User: How does this starting minibinder sit on its target, a HicA-family addiction module toxin from Candidatus Thiodiazotropha endoloripes?

Starting design: SERRIERYLRDVEEELEDLVRELEELRRDGADEDDIEVMRDLMEDAREQMGVLRDRMDEQGLPGNARRLFDRAERVYDRAQRIFLELEERQQ

Target: MDYDELVARLEQSGNNTRCNDLKAWLEDAGFNLKQGKGNHFVITHPQIDGFTTGSFDCGHGTNKPVKKPYITKILNHIVKRYEEEIRNYLESKK

Expert: Two binder helices lie against the toxin. On helix 1, Arg4 pairs with target Glu85, Tyr8 rests against Phe51 and Arg81, and Asp11, Glu15 and Asp18 face the target's Lys73, His77 and Arg81. On helix 2, Val38, Asp41 and Leu42 gather around target Pro69 and Tyr70, while Asp45 reaches Ser55 and Lys73. All structures and binding effects here are computed, not measured.

User: What happens with the binder mutations Asp11Met, Glu14Ile, Glu15Met and Asp45Ser?

Expert: Predicted binding is greatly reduced. Salt bridges to target Lys73 and Arg81 disappear and the binder shifts, with Met11 settling against target Tyr82 and Met15 against Thr52 and Thr53. Removing acids opposite a basic patch probably hurts, though no single mutation can be blamed. The start remains the working design.

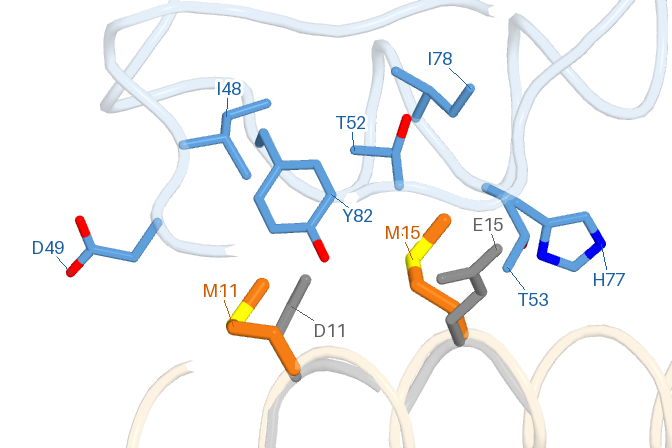
Glu15Met and Asp11Met near target Thr52, Thr53 and Tyr82, with the old binder laid onto the new pose, old side chains gray, new ones orange and target residues blue. Only one of the repeated predictions is pictured each time, with dashes for its possible hydrogen bonds; the description keeps to bonds found in a majority of the models.

User: What about Asp34Pro in helix 2?

Expert: It ranks far lower. Asp34 only grazes target Lys67, proline makes no lasting contact, and binder Tyr8 loses its packing against target Phe51. Proline restricts the backbone and lacks an amide hydrogen, so it may distort the helix.

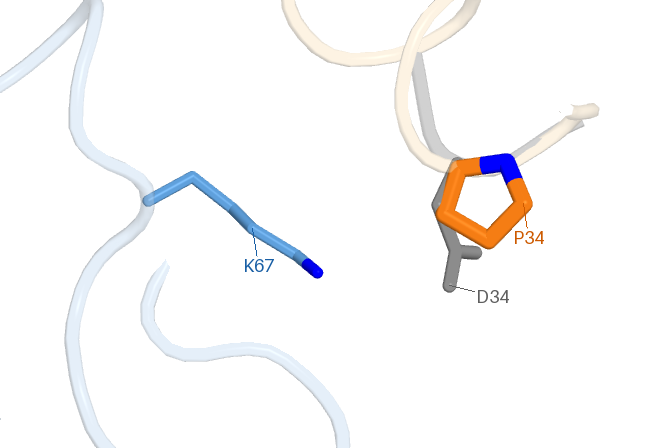
Asp34Pro beside target Lys67.

User: And Asp41Asn, further along that helix?

Expert: This is predicted to impair binding. Asparagine keeps the hydrogen bond to target Tyr70, adds packing against His40 and removes a negative charge near the target's Asp57. That all looks favorable, so the contacts do not explain the loss.

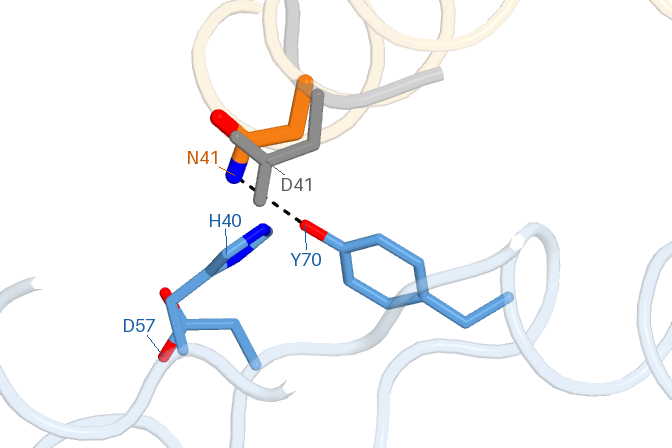
Asp41Asn among target His40, Asp57 and Tyr70.

User: How do Glu15Thr, Glu22Val, Leu42Trp and Asp45Asn fare together?

Expert: They come out far behind in the prediction, with no reliable placement of the binder. Both acids that paired with target Lys73 are gone, and a bulky ring replaces the leucine against Pro69 and Tyr70. Either change could contribute.

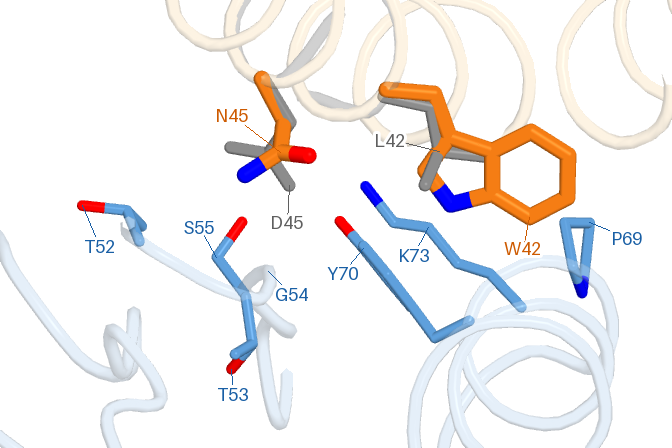
Leu42Trp and Asp45Asn laid onto the earlier pose, near target Ser55, Pro69, Tyr70 and Lys73.

User: What does Glu37His do?

Expert: Predicted binding is improved, and His37 enters the working design. The glutamate on helix 2 only brushes target Tyr70, whereas histidine lies against target Asp57 and hydrogen-bonds to it. A hydrogen-bond donor plausibly suits that carboxylate better than another acid does.

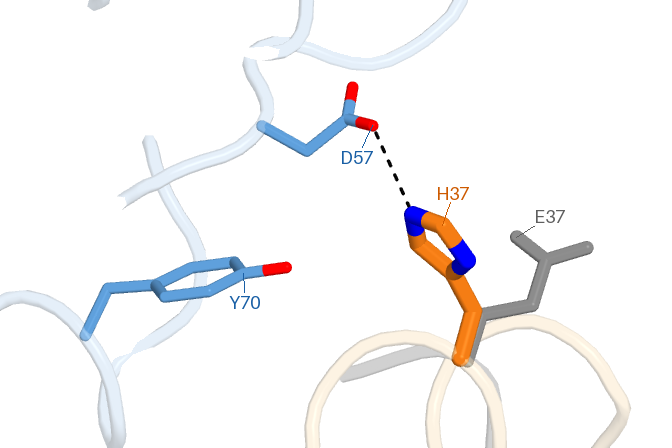
Glu37His with target Asp57 and Tyr70.

User: With His37 in place, what about Asp11Gly?

Expert: It ranks lower and is set aside. In the working design, Asp11 hydrogen-bonds to target His77 and forms a salt bridge with Arg81, while glycine offers only a backbone hydrogen bond to Arg81. The lost charge pair or a more flexible helix 1 may be the cost in this setting.

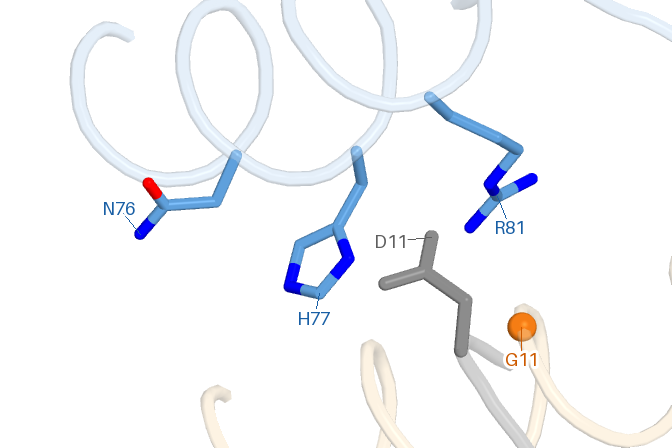
Asp11Gly near target Asn76, His77 and Arg81.

User: Suppose the step is Asp11Ser, His37Phe, Leu42Thr and Arg56Ile?

Expert: That is predicted to diminish binding sharply. The binder shifts, Ser11 lacks the salt bridge to target Arg81, and Ile56 gives up arginine's contact with Phe51. Phe37 leans on target Lys67 and Tyr70 instead of bonding to Asp57, and Thr42 meets Lys73 instead of Pro69. The new packing apparently cannot replace what is lost.

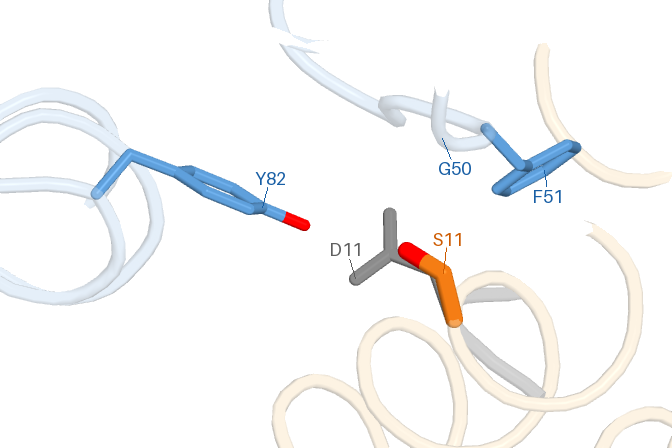
Asp11Ser near target Gly50, Phe51 and Tyr82, with the old binder laid onto the new pose.

User: How does Leu42Phe compare?

Expert: It comes out behind in the prediction. Leucine in the working design touches target Pro69, and the larger ring also reaches Tyr70 and Lys73, while binder Asp34 gains a salt bridge to target Lys67. These added contacts leave the decline unexplained.

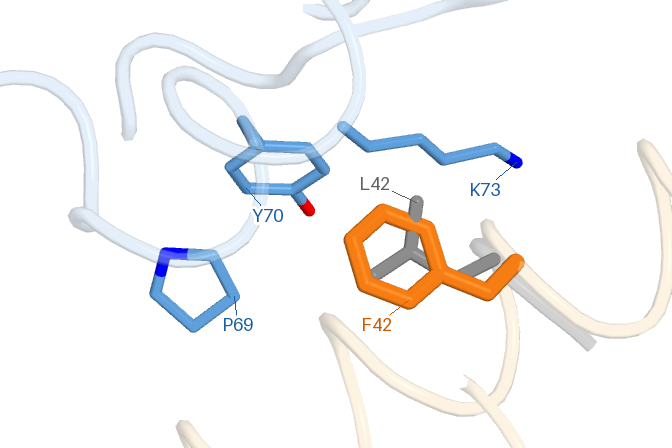
Leu42Phe against target Pro69, Tyr70 and Lys73.

User: What follows from Tyr8Ser, Asp11Thr, Asp41Ala and Leu42Ile?

Expert: Predicted binding is much reduced, and the binder's position becomes uncertain. The step removes the ring lying against target Phe51 and Arg81, an acid paired with Arg81 and the group bonded to Tyr70, probably loosening both helices at once.

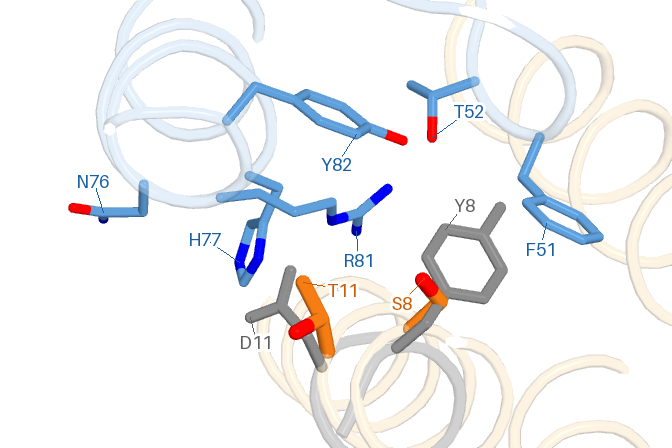
Asp11Thr and Tyr8Ser laid onto the earlier pose, near target Phe51, Thr52, His77 and Arg81.

User: And Val12Thr, Glu15Asp, Asp41Tyr and Leu42Lys?

Expert: This set ranks far lower, without a dependable pose. Judging from the old contacts, the shorter Asp15 may struggle to reach target Lys73 and Arg81, Tyr41 may crowd Tyr70, and Lys42 would put a charge against the target's nonpolar Pro69.

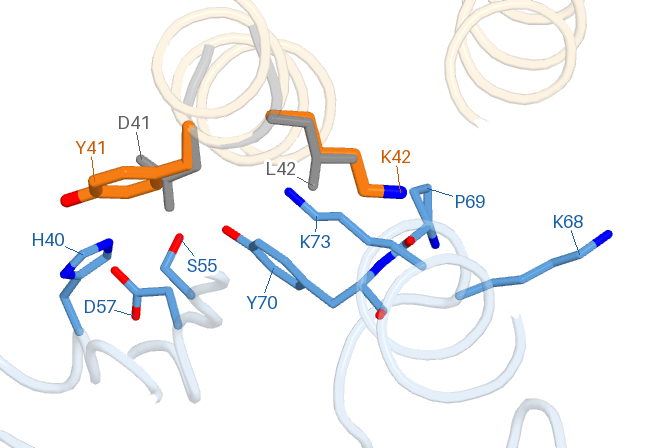
Asp41Tyr and Leu42Lys laid onto the earlier pose, near target His40, Pro69, Tyr70 and Lys73.

User: What about Tyr8Asn, Asp11Glu, Asp41Asn and Gln49Glu?

Expert: They are predicted to impair binding severely. Glu49 gains a salt bridge to target Arg81, but binder positions 11 and 15 lose theirs. Asn8 hydrogen-bonds to that arginine without replacing tyrosine's packing, and Asn41 bonds to target Asp57 as His37 stops resting against it. The new polar contacts seem to come at the expense of existing ones.

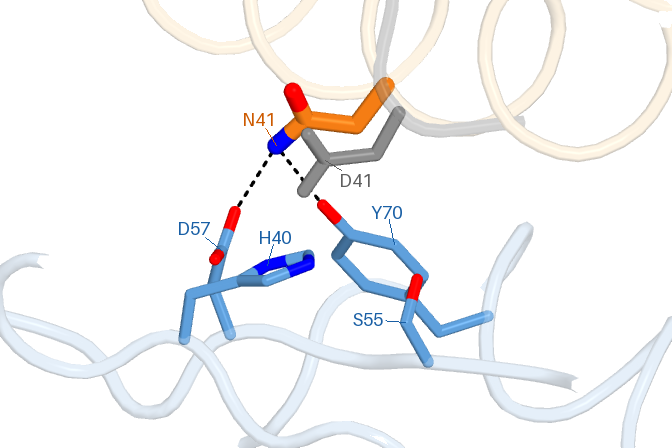
Asp41Asn with target His40, Ser55, Asp57 and Tyr70.

User: Where do Glu22Val, Asp34Ser, Leu42Lys and Gln49Ser land?

Expert: Far behind in the prediction, with no trustworthy pose. Three of the original residues only skim the toxin, while Leu42 sits against target Pro69. Lys42 is again a suspect, given the positive target Lys73 nearby, but neither step isolates it.

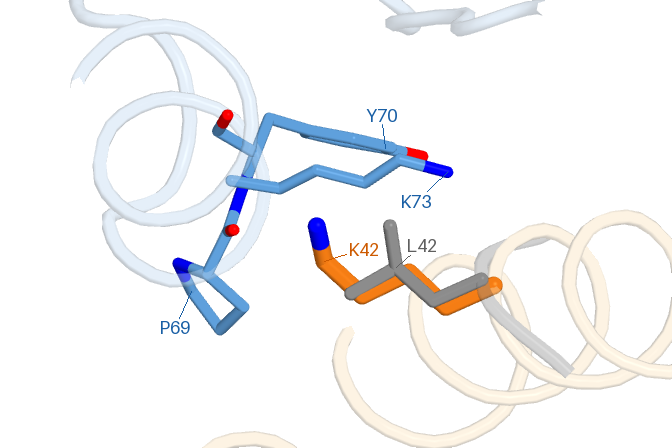
Leu42Lys laid onto the earlier pose, beside target Pro69, Tyr70 and Lys73.

User: What is the effect of Asp32Asn?

Expert: Predicted binding is essentially unchanged. This position lies in a binder loop, where neither side chain holds a contact with the target. The working design keeps Asp32 and still differs from the start only by Glu37His.

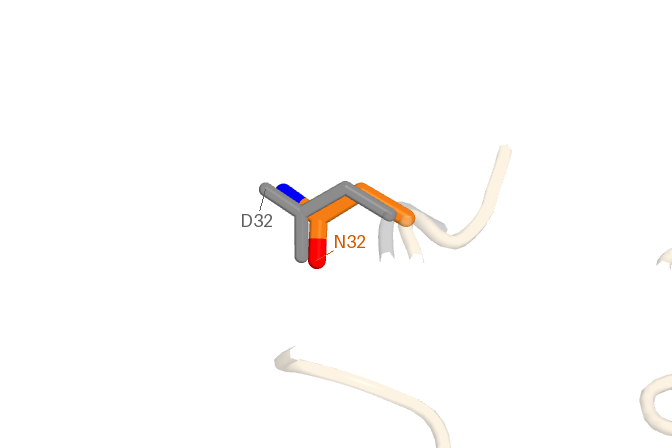
Asp32Asn, with no target residue close enough to be drawn.

User: And Asp45Leu on helix 2?

Expert: It is predicted to diminish binding greatly. Asp45 hydrogen-bonds to both the backbone and side chain of target Ser55 and pairs with Lys73. Leucine can do none of this and simply rests on target Gly54. As a lone mutation, it is good evidence that this polar network matters.

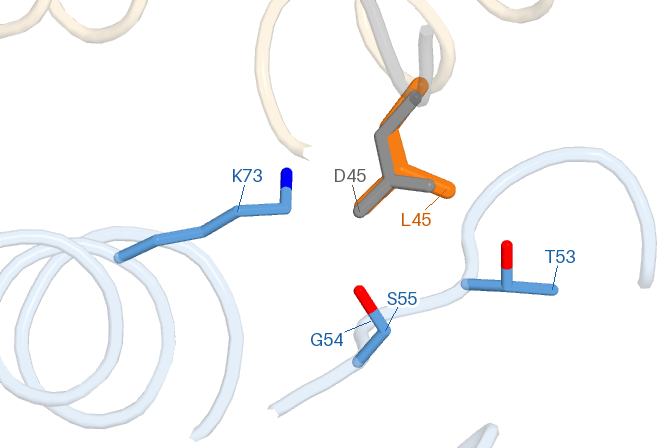
Asp45Leu near target Gly54, Ser55 and Lys73.

User: How about Glu15Leu on helix 1?

Expert: It ranks lower. Leucine preserves the packing against target Lys73 and His77 but forfeits the salt bridges to Lys73 and Arg81, and binder Tyr8 loses some of its hold too. The glutamate's charge therefore appears to add something beyond its bulk.

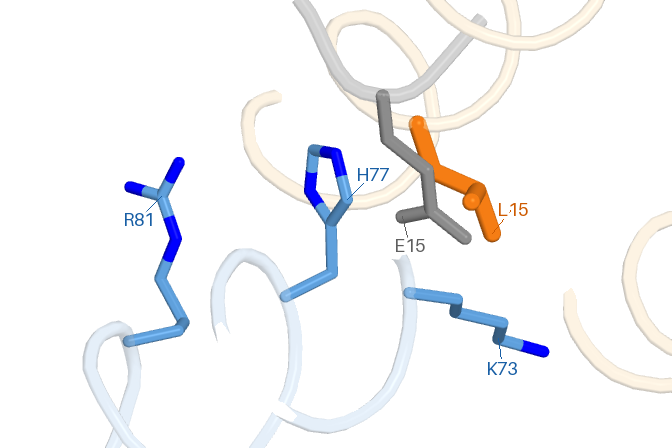
Glu15Leu facing target Lys73, His77 and Arg81.

User: What comes of Asp11Tyr, Glu22Gly, Asp45Phe and Gln49Glu?

Expert: Predicted binding is sharply reduced. Tyr11 touches target Arg81 without a salt bridge, Glu49 lies against Phe51, and Gly22 has no stable contact. Phe45 covers target Thr52, Gly54 and Ser55 but lacks aspartate's polar bonds, a likely contributor given Asp45Leu.

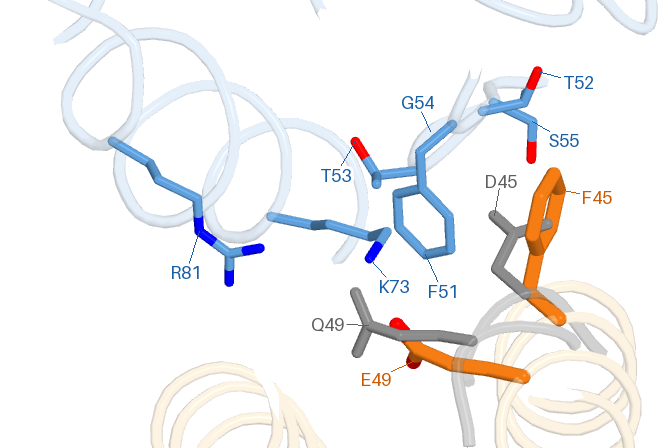
Asp45Phe and Gln49Glu near target Phe51, Thr52, Gly54 and Ser55.

User: What does Asp41Glu change?

Expert: It comes out far behind in the prediction. Glutamate keeps the bond to target Tyr70 and adds one to His40, but remains near the negative Asp57. Meanwhile binder Tyr8 and Asp45 lose hydrogen bonds to the target backbone, and His37 loses its packing against Asp57. The extra length may nudge these contacts out of alignment.

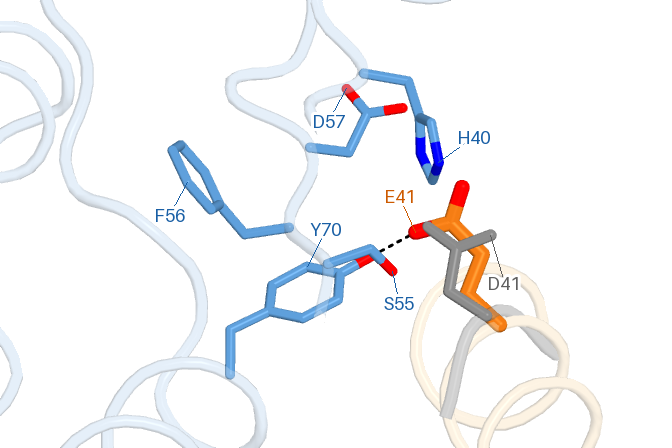
Asp41Glu among target His40, Ser55, Asp57 and Tyr70.

User: And Arg4Ile, Asp11Gly, Val38Ile and Leu42Phe?

Expert: Together they are predicted to boost binding, and all four join the working design. Ile4 and Gly11 give up salt bridges to target Glu85 and Arg81, but binder Arg7 now pairs with Glu85, and Tyr8 trades its Arg81 packing and Phe51 backbone bond for contacts with target Tyr82 and Glu85. Ile38 keeps valine's contacts with target Lys67, Pro69 and Tyr70, while Phe42 spans Pro69, Tyr70 and Lys73.

Asp11Gly and Leu42Phe each rank lower alone, so their effects may depend on their surroundings, or the other mutations may outweigh them. Ile38 and Phe42, a helical turn apart, perhaps fit well as a pair, but no single mutation can take the credit.

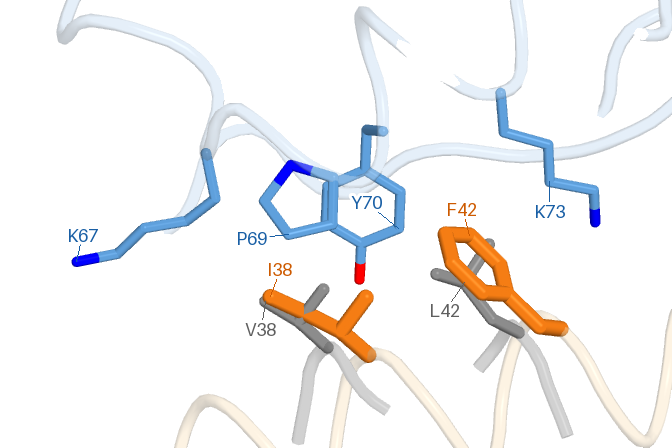
Val38Ile and Leu42Phe against target Lys67, Pro69, Tyr70 and Lys73.

User: Which design is best overall?

Expert: The one carrying Arg4Ile, Asp11Gly, Glu37His, Val38Ile and Leu42Phe ranks far higher than the start, and its interface is predicted with confidence.

Final design: SERIIERYLRGVEEELEDLVRELEELRRDGADEDDIHIMRDFMEDAREQMGVLRDRMDEQGLPGNARRLFDRAERVYDRAQRIFLELEERQQ

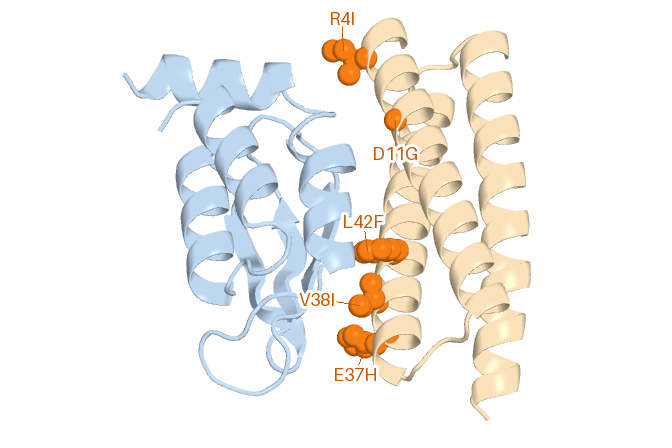
The final complex, with the target pale blue, the binder pale orange and side chains that differ from the start as orange spheres.

User: What does this target want from a binder?

Expert: The predictions favor acids facing its basic patch: Asp45 for target Ser55 and Lys73, and Glu15 for Lys73 and Arg81. They favor histidine at binder position 37, opposite target Asp57, and aspartate at 41 beside Tyr70, where even asparagine and glutamate rank lower.

Around these polar contacts, the favored design supplies nonpolar packing. Ile38 and Phe42 cover target Pro69 and Tyr70, though they are supported only as part of their combination. Binder Tyr8, Val52 and Leu53 surround target Phe51, but their individual contributions are untested.

The predictions argue against proline at 34, leucine in place of the acids at 15 or 45 and, less certainly, lysine at 42 or a small polar residue at 8. Extra contacts alone do not ensure better predicted binding, so each mutation is best judged alongside those that accompany it.